# Mutating a nanobody against a DUF4286 family protein

The target was a DUF4286 family protein from Bacteroidales.

Target sequence: MSNFVTVMIIYNTTFHVSDEVERMFLDYIRLQYVPMATADGIMNNPILTRVMGSAHDGGMSYALQMQAESVKELQKWCLGTGKTLSARISTHFGNSVVGFTTMMDVIDIK

Starting nanobody, numbered sequentially along the chain: QVQLQESGGGLVQAGGSLRLSCAASGRTSSIFNMGWYRQAPGKERELVATITRSGITDYADSVRGRFTIARDNAKNTVYLQMNSLNPEDTAVYYCNAFDFDSGSMTYGDYWGQGTQVTVSS

Folding the sequences together gives this model.
């Protein structure tokens, strides 16, 4: 009998990043975005990936995935930290970085 | 904008049951999570139960096993079946909806006006 019923949520943001800001964007994600996003322990296990075959319009797509264990805590994160981080991306990069976020619940396939 | 309308509250004797309903209208396609919170006089609003569009549920420990949340996505309606009610369940019950627009990355947090549940001994 499990002592926990853990609900796993994947929070994925795909960023399309113009070539002109690519290095600055990747440095920002690693050094500022991810540390802030994970500081309160709600969002964990960050993974940054480059989307293969996504080169177009002078840019490339990157996906940042993070995990949350509770819908309630994820909702709280979204209304606070997540909102601040979204605003900071827009302020820092303008239209050179555009993002699209999906929230996905993990389905057991075993 | 999302509008929420609760129904199903009332007076019931201890040990009885009630079923609350909350119908969502407006821009409902982006609603991620819906649920119920309650507030007794002099107390803070507390979580009772939530359910995501995909059916993931969460319950307060005090109601687990007695209350069941369910969702009808076609009607954009959530239900709270409350069984084995006791006087400590007396409160105003509020419906909550949380939405998220993936393209604009904006969040909405919507609340109903509440429905009274009173459990007498």
């Amino acid at each position: 009998m499990s002592n926990f019923v853990t609900v796993m949520i994947i929070y994925n943001t795909t960023f399309h990043v113009s070539d002109e800001v690519e290095r600055m964007f990747l440095d920002y994600i690693r050094l500022q975005y991810v540390p802030m996003a994970t500081a309160d322990g709600i969002m964990n296990n960050p993974i940054l990936t480059r989307v293969m075959g996504s080169a177009h319009d002078g840019g490339m797509s990157y996906a940042l995935q993070m995990q949350a264990e509770s819908v309630k805590e994820l909702q709280k994160w979204c209304l606070g930290t997540g909102k601040t981080l979204s605003a900071r991306i827009s302020t820092h990069f303008g239209n050179s970085v555009v993002g699209f976020t999906t929230m996905m619940d993990v389905i057991d396939i075993k | 904008q999302v509008q929420l309308q609760e129904s199903g509250g009332g007076l019931v004797q201890a040990g009885g049951s009630l079923r609350l309903s909350c119908a969502a209208s407006g821009r409902t396609s982006s609603i991620f999570n819906m649920g119920w919170y309650r507030q007794a006089p002099g107390k803070e609003r507390e979580l009772v139960a939530t359910i995501t569009r995909s059916g993931i549920t969460d319950y307060a420990d005090s109601v687990r096993g007695r209350f069941t949340i369910a969702r009808d996505n076609a009607k954009n309606t959530v239900y709270l079946q409350m069984n084995s009610l006791n006087p400590e369940d007396t409160a105003v019950y509020y419906c909550n909806a949380f939405d998220f627009d993936s393209g604009s990355m904006t969040y909405g947090d919507y609340w109903g006006q509440g429905t009274q549940v009173t459990v007498s001994s």

All structures and effects described here are model predictions, untested by experiment.

## CDR2 beside target residues 70 to 72

In round 1, the D58E mutation was predicted to boost affinity for the target. The starting nanobody had no reliable placement on the target. With E58 in CDR2 it settled into one, hydrogen bonding to target S70 and the backbone of V71 and K72, and resting against S70 and V71. Glutamate's extra methylene probably let the carboxylate reach the start of this helix, where free backbone NH groups welcome a negative charge. This became the working design.

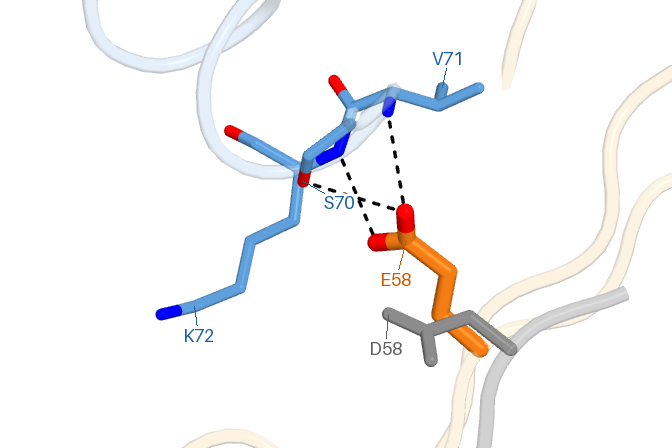
D58E beside target S70, V71 and K72, with the old side chain gray, the new one orange and target residues blue. These views use one predicted model apiece and draw its polar contacts as dashes; the description keeps to bonds found in a majority of the models.

Round 2 tried E58I. Its predicted consequence was greatly weakened binding, and the model could no longer place the nanobody with confidence. An isoleucine side chain cannot form hydrogen bonds, which suggests that hydrophobic contact was no substitute for glutamate's polar grip. E58 stayed.

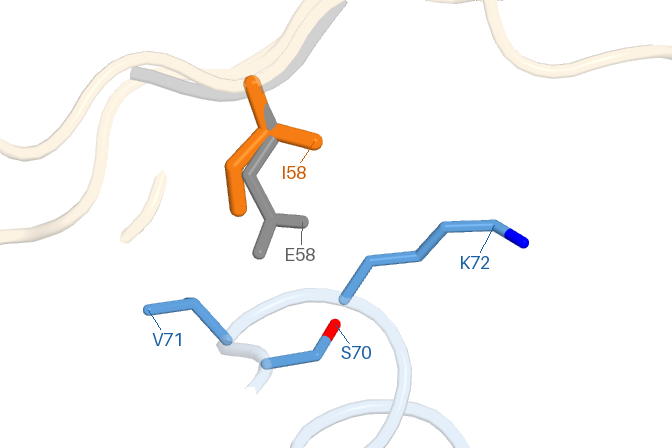
E58I laid onto the earlier design's pose, with target S70, V71 and K72.

## CDR3 along the target's strands and helical face

The round 3 mutant, G103V/D109F, was classed by prediction as strongly affinity-reducing. In the nanobody's CDR3, G103 had grazed target G99 and F100, while D109 lay against target L79. With both replaced by larger hydrophobic residues, no dependable binding mode remained. Either could have been responsible, and the pair was dropped.

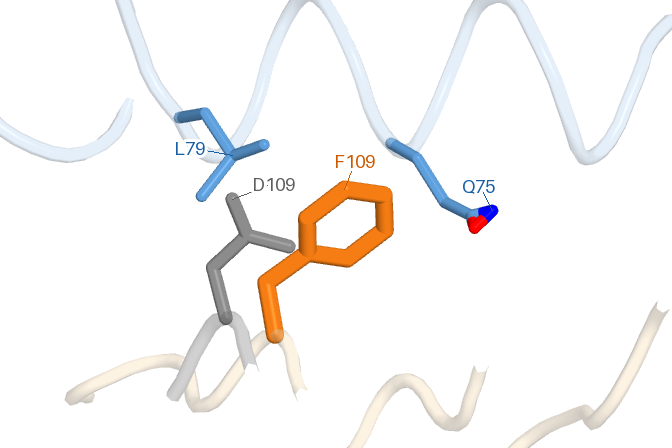
D109F near target Q75 and L79.

Following S102G in round 4, the nanobody was expected to bind more tightly. Its S102 had touched target F100 and made a backbone-to-backbone hydrogen bond with T101, on a target strand. Glycine gave up the F100 contact but kept the bond. Its flexibility may have let CDR3 lie more comfortably along the strand. G102 joined the working design.

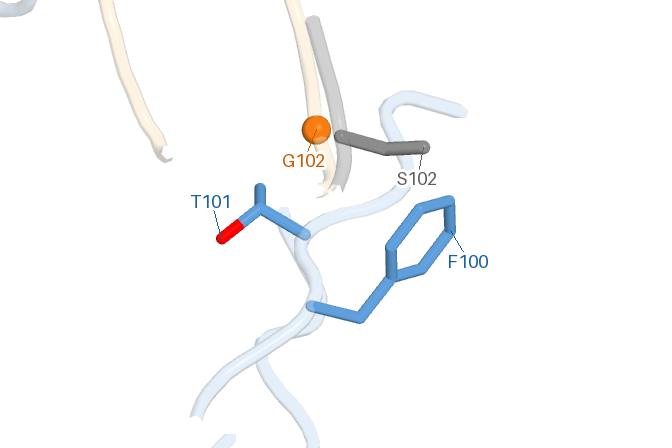
S102G next to target F100 and T101.

In round 5, I56L/F100V/Y107F was predicted to raise affinity. In CDR2, L56 kept the contact with target V7 and exchanged D105 for V71. The nanobody's V100 still met target M103 but no longer T101. Its Y107 had hydrogen bonded to target Y11 and leaned on C78, K83 and M103, whereas F107 nestled among Y11, C78, G82 and M103. Nanobody F32 lost contact with target V71.

A plain aromatic ring plausibly suited this largely nonpolar patch between helix and sheet, although no single mutation could be credited. All three were carried forward.

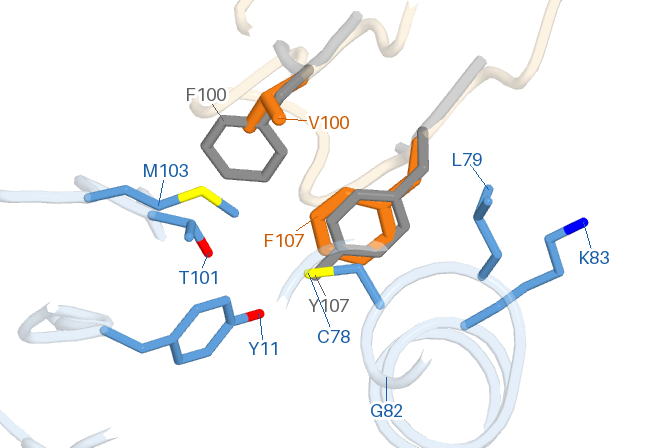
Y107F and F100V among target Y11, C78, G82, K83, T101 and M103.

Round 6 combined E58D/M105R, and the computed consequence was much weaker binding. The shorter D58 only brushed target S70 and K72, losing the hydrogen bonds to the helix backbone. In CDR3, R105 still touched target G99, but the bond from the nanobody's backbone to target S86 was gone. Nanobody F107 also shifted from target M103 toward K83. Both losses of hydrogen bonding may have mattered, and neither mutation was kept.

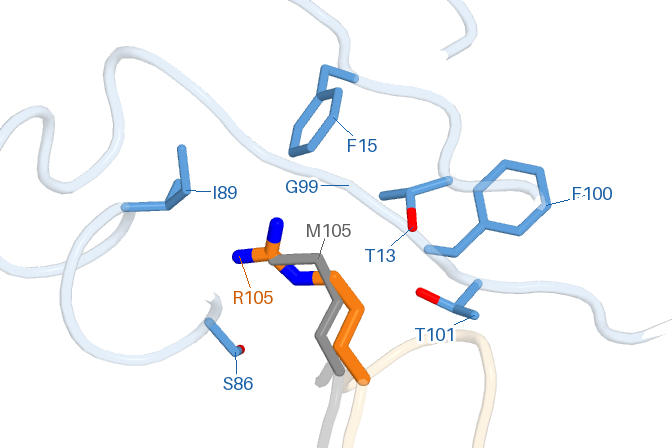
M105R near target T13, F15, S86, I89 and G99.

The round 7 mutant, G102Y/F107S, fell into the strongly affinity-reducing class in the predictions. Y102 retained the backbone bond to target T101 and added contact with F100 and T101. S107, however, merely skimmed target C78 and L79, leaving the aromatic site vacant. That vacancy was a plausible cost, though the tyrosine could also have contributed. The working design was unchanged.

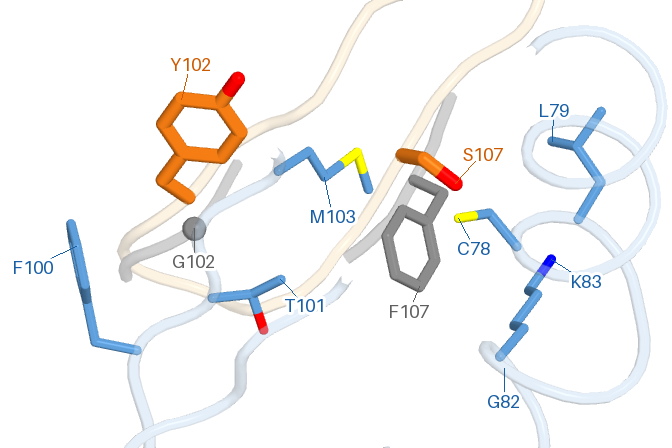
F107S and G102Y with target C78, L79, F100, T101 and M103.

## The CDR3 tip and the loops around it

Following G102S in round 8, the nanobody was expected to bind less tightly. Restoring serine preserved the backbone pairing with target T101, added another hydrogen bond to that residue's backbone, and brought contact with F100 and T101. Nanobody M105 also reached target F15. These gains did not explain the decline, but it agreed with round 4, and glycine stayed.

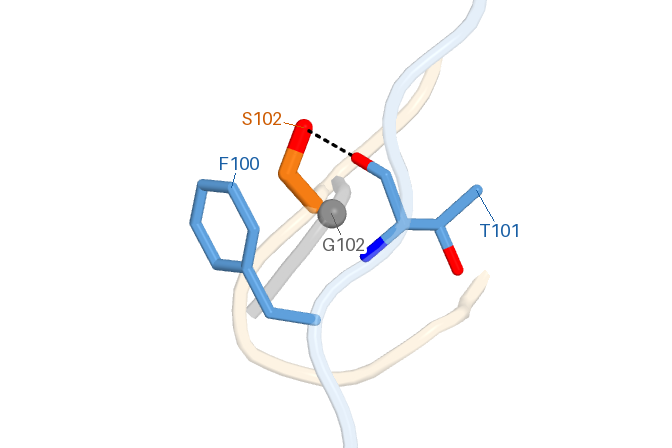
G102S beside target F100 and T101.

In round 9, the G102T mutation was predicted to compromise affinity severely. Threonine hardly met target F100 and T101, and the backbone hydrogen bond disappeared. New contacts from nanobody M105 to target T13 and F15 did not compensate. A side chain branched so near the backbone may have forced the loop away from the strand, and it was not retained.

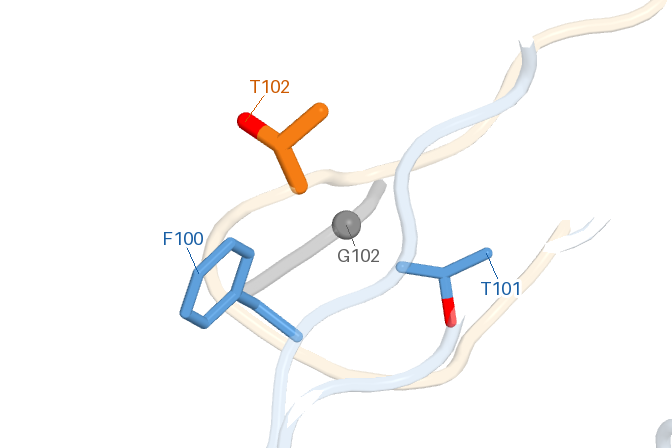
G102T beside target F100 and T101.

Round 10 introduced G103Y/D109R, with sharply weakened binding as the predicted consequence. Y103 gained contact with target F100, and R109 still lay against L79. Elsewhere, nanobody N96 lost its hydrogen bond to target Q75. Added bulk or the charge reversal might have disturbed that bond, but the two could not be separated. Both were discarded.

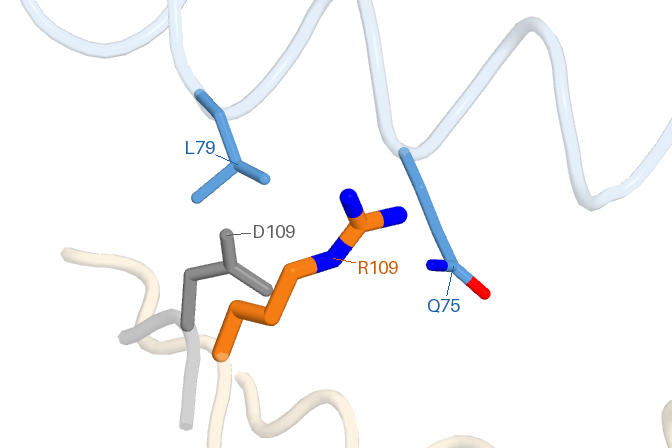
D109R near target Q75 and L79.

For the round 11 mutant, S54T/G102L, the computed classification was strongly affinity-reducing. In CDR2, T54 hydrogen bonded to target D105, which serine had scarcely reached, and nanobody E58 regained a bond to target S70. L102 leaned on target F100 but lost the backbone bond to T101, while nanobody F107 slipped off G82. The resemblance to G102T pointed toward the leucine without proving it. The pair was set aside.

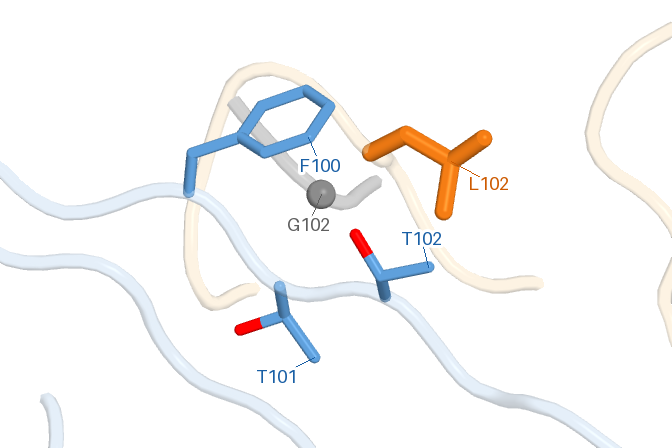
G102L alongside target F100, T101 and T102.

Following S104G/G108P in round 12, the nanobody was expected to bind far less tightly. Its S104 had made no lasting contact, but G104 took over the backbone bond to target T101 from G102. P108 lost glycine's faint contact with target L79, and nanobody M105 lost its backbone bond to S86. Nanobody F32 moved from target M103 to I9. Adding flexibility at one point and rigidity at another apparently rearranged CDR3, and neither change was kept.

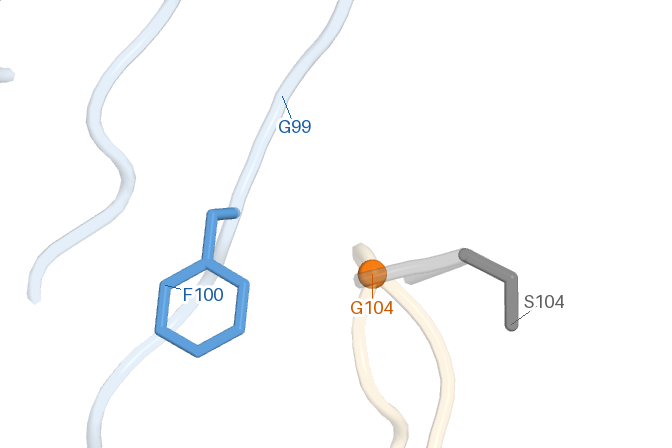
S104G near target G99 and F100.

## Contacts with the target's helical face and its surroundings

In round 13, N33G/E58L/F107Y was predicted to cut affinity sharply, and the complex lost any convincing arrangement. N33 in CDR1 had touched target V71 and hydrogen bonded to Q75, neither of which a glycine side chain could supply. L58 removed the carboxylate, much as I58 had. Tyrosine at 107 had been compatible with earlier placements, so the other two mutations seemed likelier causes. None was retained.

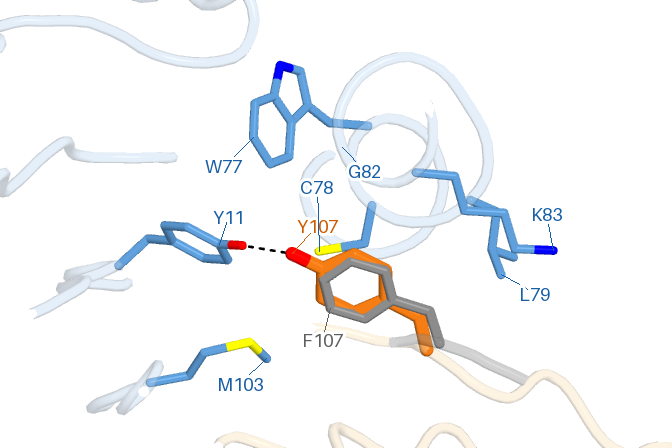
F107Y among target Y11, C78, G82, K83 and M103.

Round 14 paired G103S/D109E, and the predicted consequence was strengthened binding. S103 rested against target F100, which glycine had only grazed. E109 kept the contact with target L79 and added a hydrogen bond to Q75, presumably through its longer reach. Nanobody E58 also settled against target S70. These modest extensions fared better than the bulky pairs of rounds 3 and 10, though their separate shares were unknown. Both entered the working design.

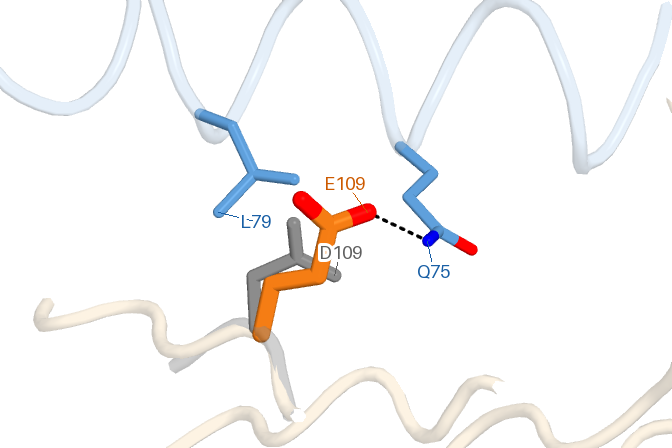
D109E with target Q75 and L79.

The round 15 mutant, E58D, was classed by prediction as affinity-reducing. Glutamate had lain against target S70 and V71 and bonded to the backbone of V71 and K72, while aspartate held no stable contact. Because the charge was unchanged, this single mutation suggested that length mattered too. E58 remained.

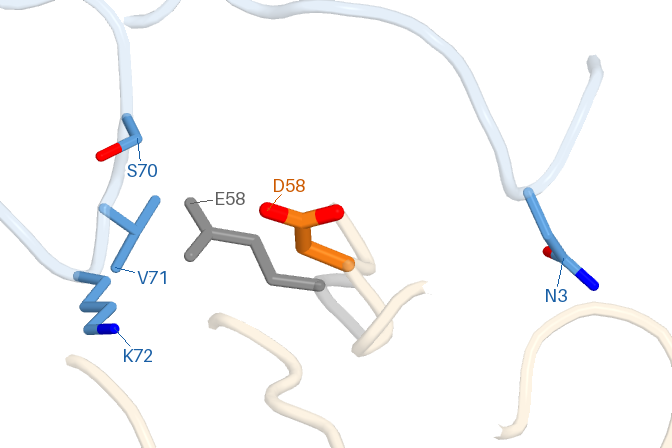
E58D near target S70, V71 and K72.

Following T57A in round 16, the nanobody was expected to bind about as tightly as the working design. Neither residue made sustained contact with the target, despite sitting between L56 and E58 in CDR2, so there was probably little to gain or lose. Threonine was kept.

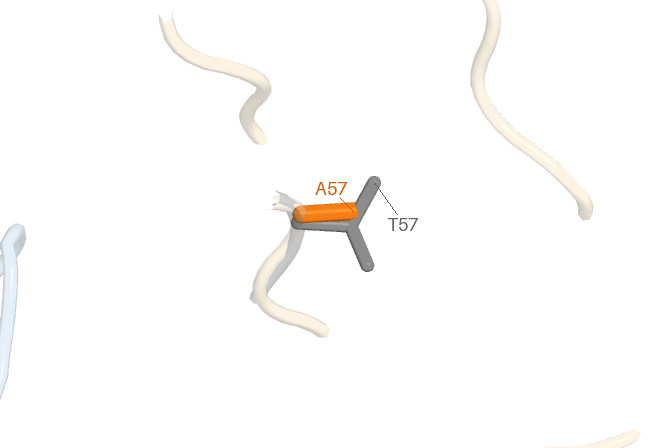
T57A, with no target residue close enough to be drawn.

In round 17, the F107S mutation was predicted to lower affinity. Serine hydrogen bonded to the backbone of target C78 but gave up the ring's packing against Y11, C78, G82 and M103. The polar bond apparently could not replace that nonpolar surface, supporting the suspicion from round 7. F107 stayed.

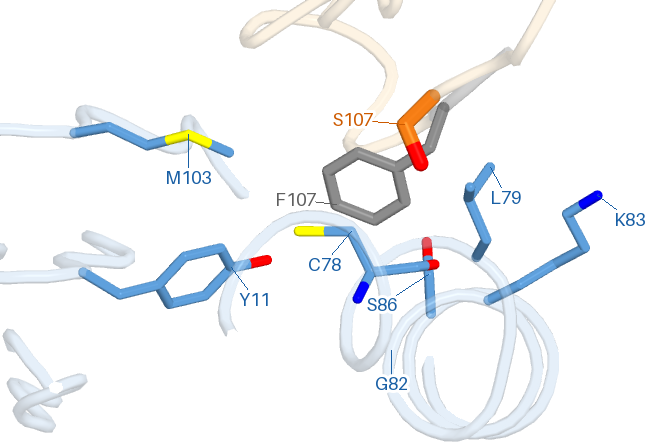
F107S among target Y11, C78, G82 and M103.

Round 18 tested L56A/N96T/F107W. The computed consequence was greatly weakened binding, with no trustworthy placement. The nanobody's L56 had covered target V7, V71 and D105, its N96 had bonded to Q75, and its F107 had filled the aromatic site. Alanine and threonine may have been too short, or tryptophan too large, but the culprit was unresolved. All three were dropped.

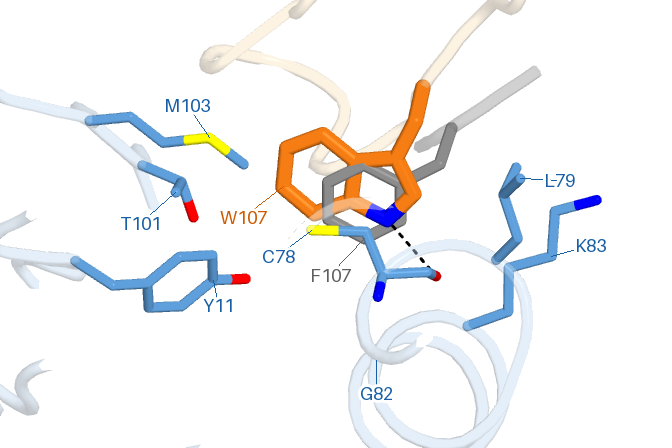
F107W among target Y11, C78, G82 and M103.

The round 19 mutant, N33Q/F98G/S103A, was predicted to be strongly affinity-reducing. Q33 kept contact with target V71 but lost the hydrogen bond to Q75. In CDR3, F98 had spread across target Q75, C78 and L79, whereas G98 hardly reached Q75. A103 still met target F100. New bonds from nanobody T52 and S54 to target D105 did not make up the difference. The losses along the helix were the likeliest explanation, and the mutant was rejected.

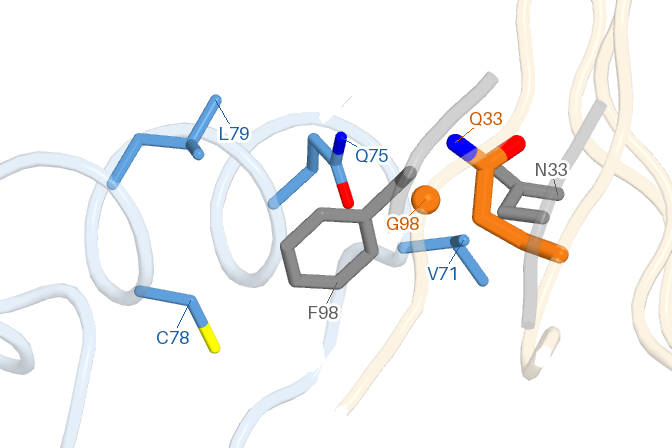
N33Q and F98G facing target V71, Q75, C78 and L79.

## The whole interface

The best design came from round 14 and carried I56L/D58E/F100V/S102G/G103S/Y107F/D109E. It had a confidently modelled interface and was predicted to bind far better than the starting nanobody.

Final sequence: QVQLQESGGGLVQAGGSLRLSCAASGRTSSIFNMGWYRQAPGKERELVATITRSGLTEYADSVRGRFTIARDNAKNTVYLQMNSLNPEDTAVYYCNAFDVDGSSMTFGEYWGQGTQVTVSS

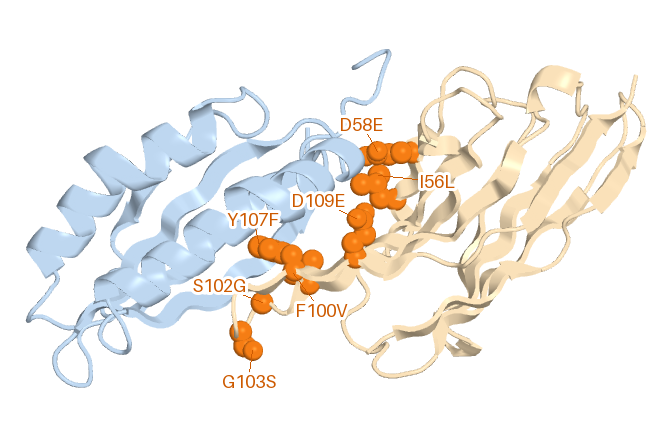
The final complex, with the target pale blue, the nanobody pale orange and side chains that differ from the start as orange spheres.

The predictions favored three features, each supported by single mutations. Nanobody position 58 called for glutamate, polar and long enough to reach the backbone of target V71 and K72. Position 102 called for glycine, pairing its backbone with target T101. Position 107 did well with a phenylalanine ring among target Y11, C78, G82 and M103.

Evidence for the other positions came from combined mutations and the modelled contacts. It favored N33, N96 and E109 as hydrogen bonding partners for target Q75, F98 across the helical face, and L56 against target V7 and V71. It also favored a small residue at 103 beside target F100, and M105 with its backbone bonded to target S86.

The changes to avoid, by these predictions, were a shorter or hydrophobic residue at 58, a side chain at 102, a small polar residue at 107, and combinations that reshaped CDR3 or broke hydrogen bonds to target Q75.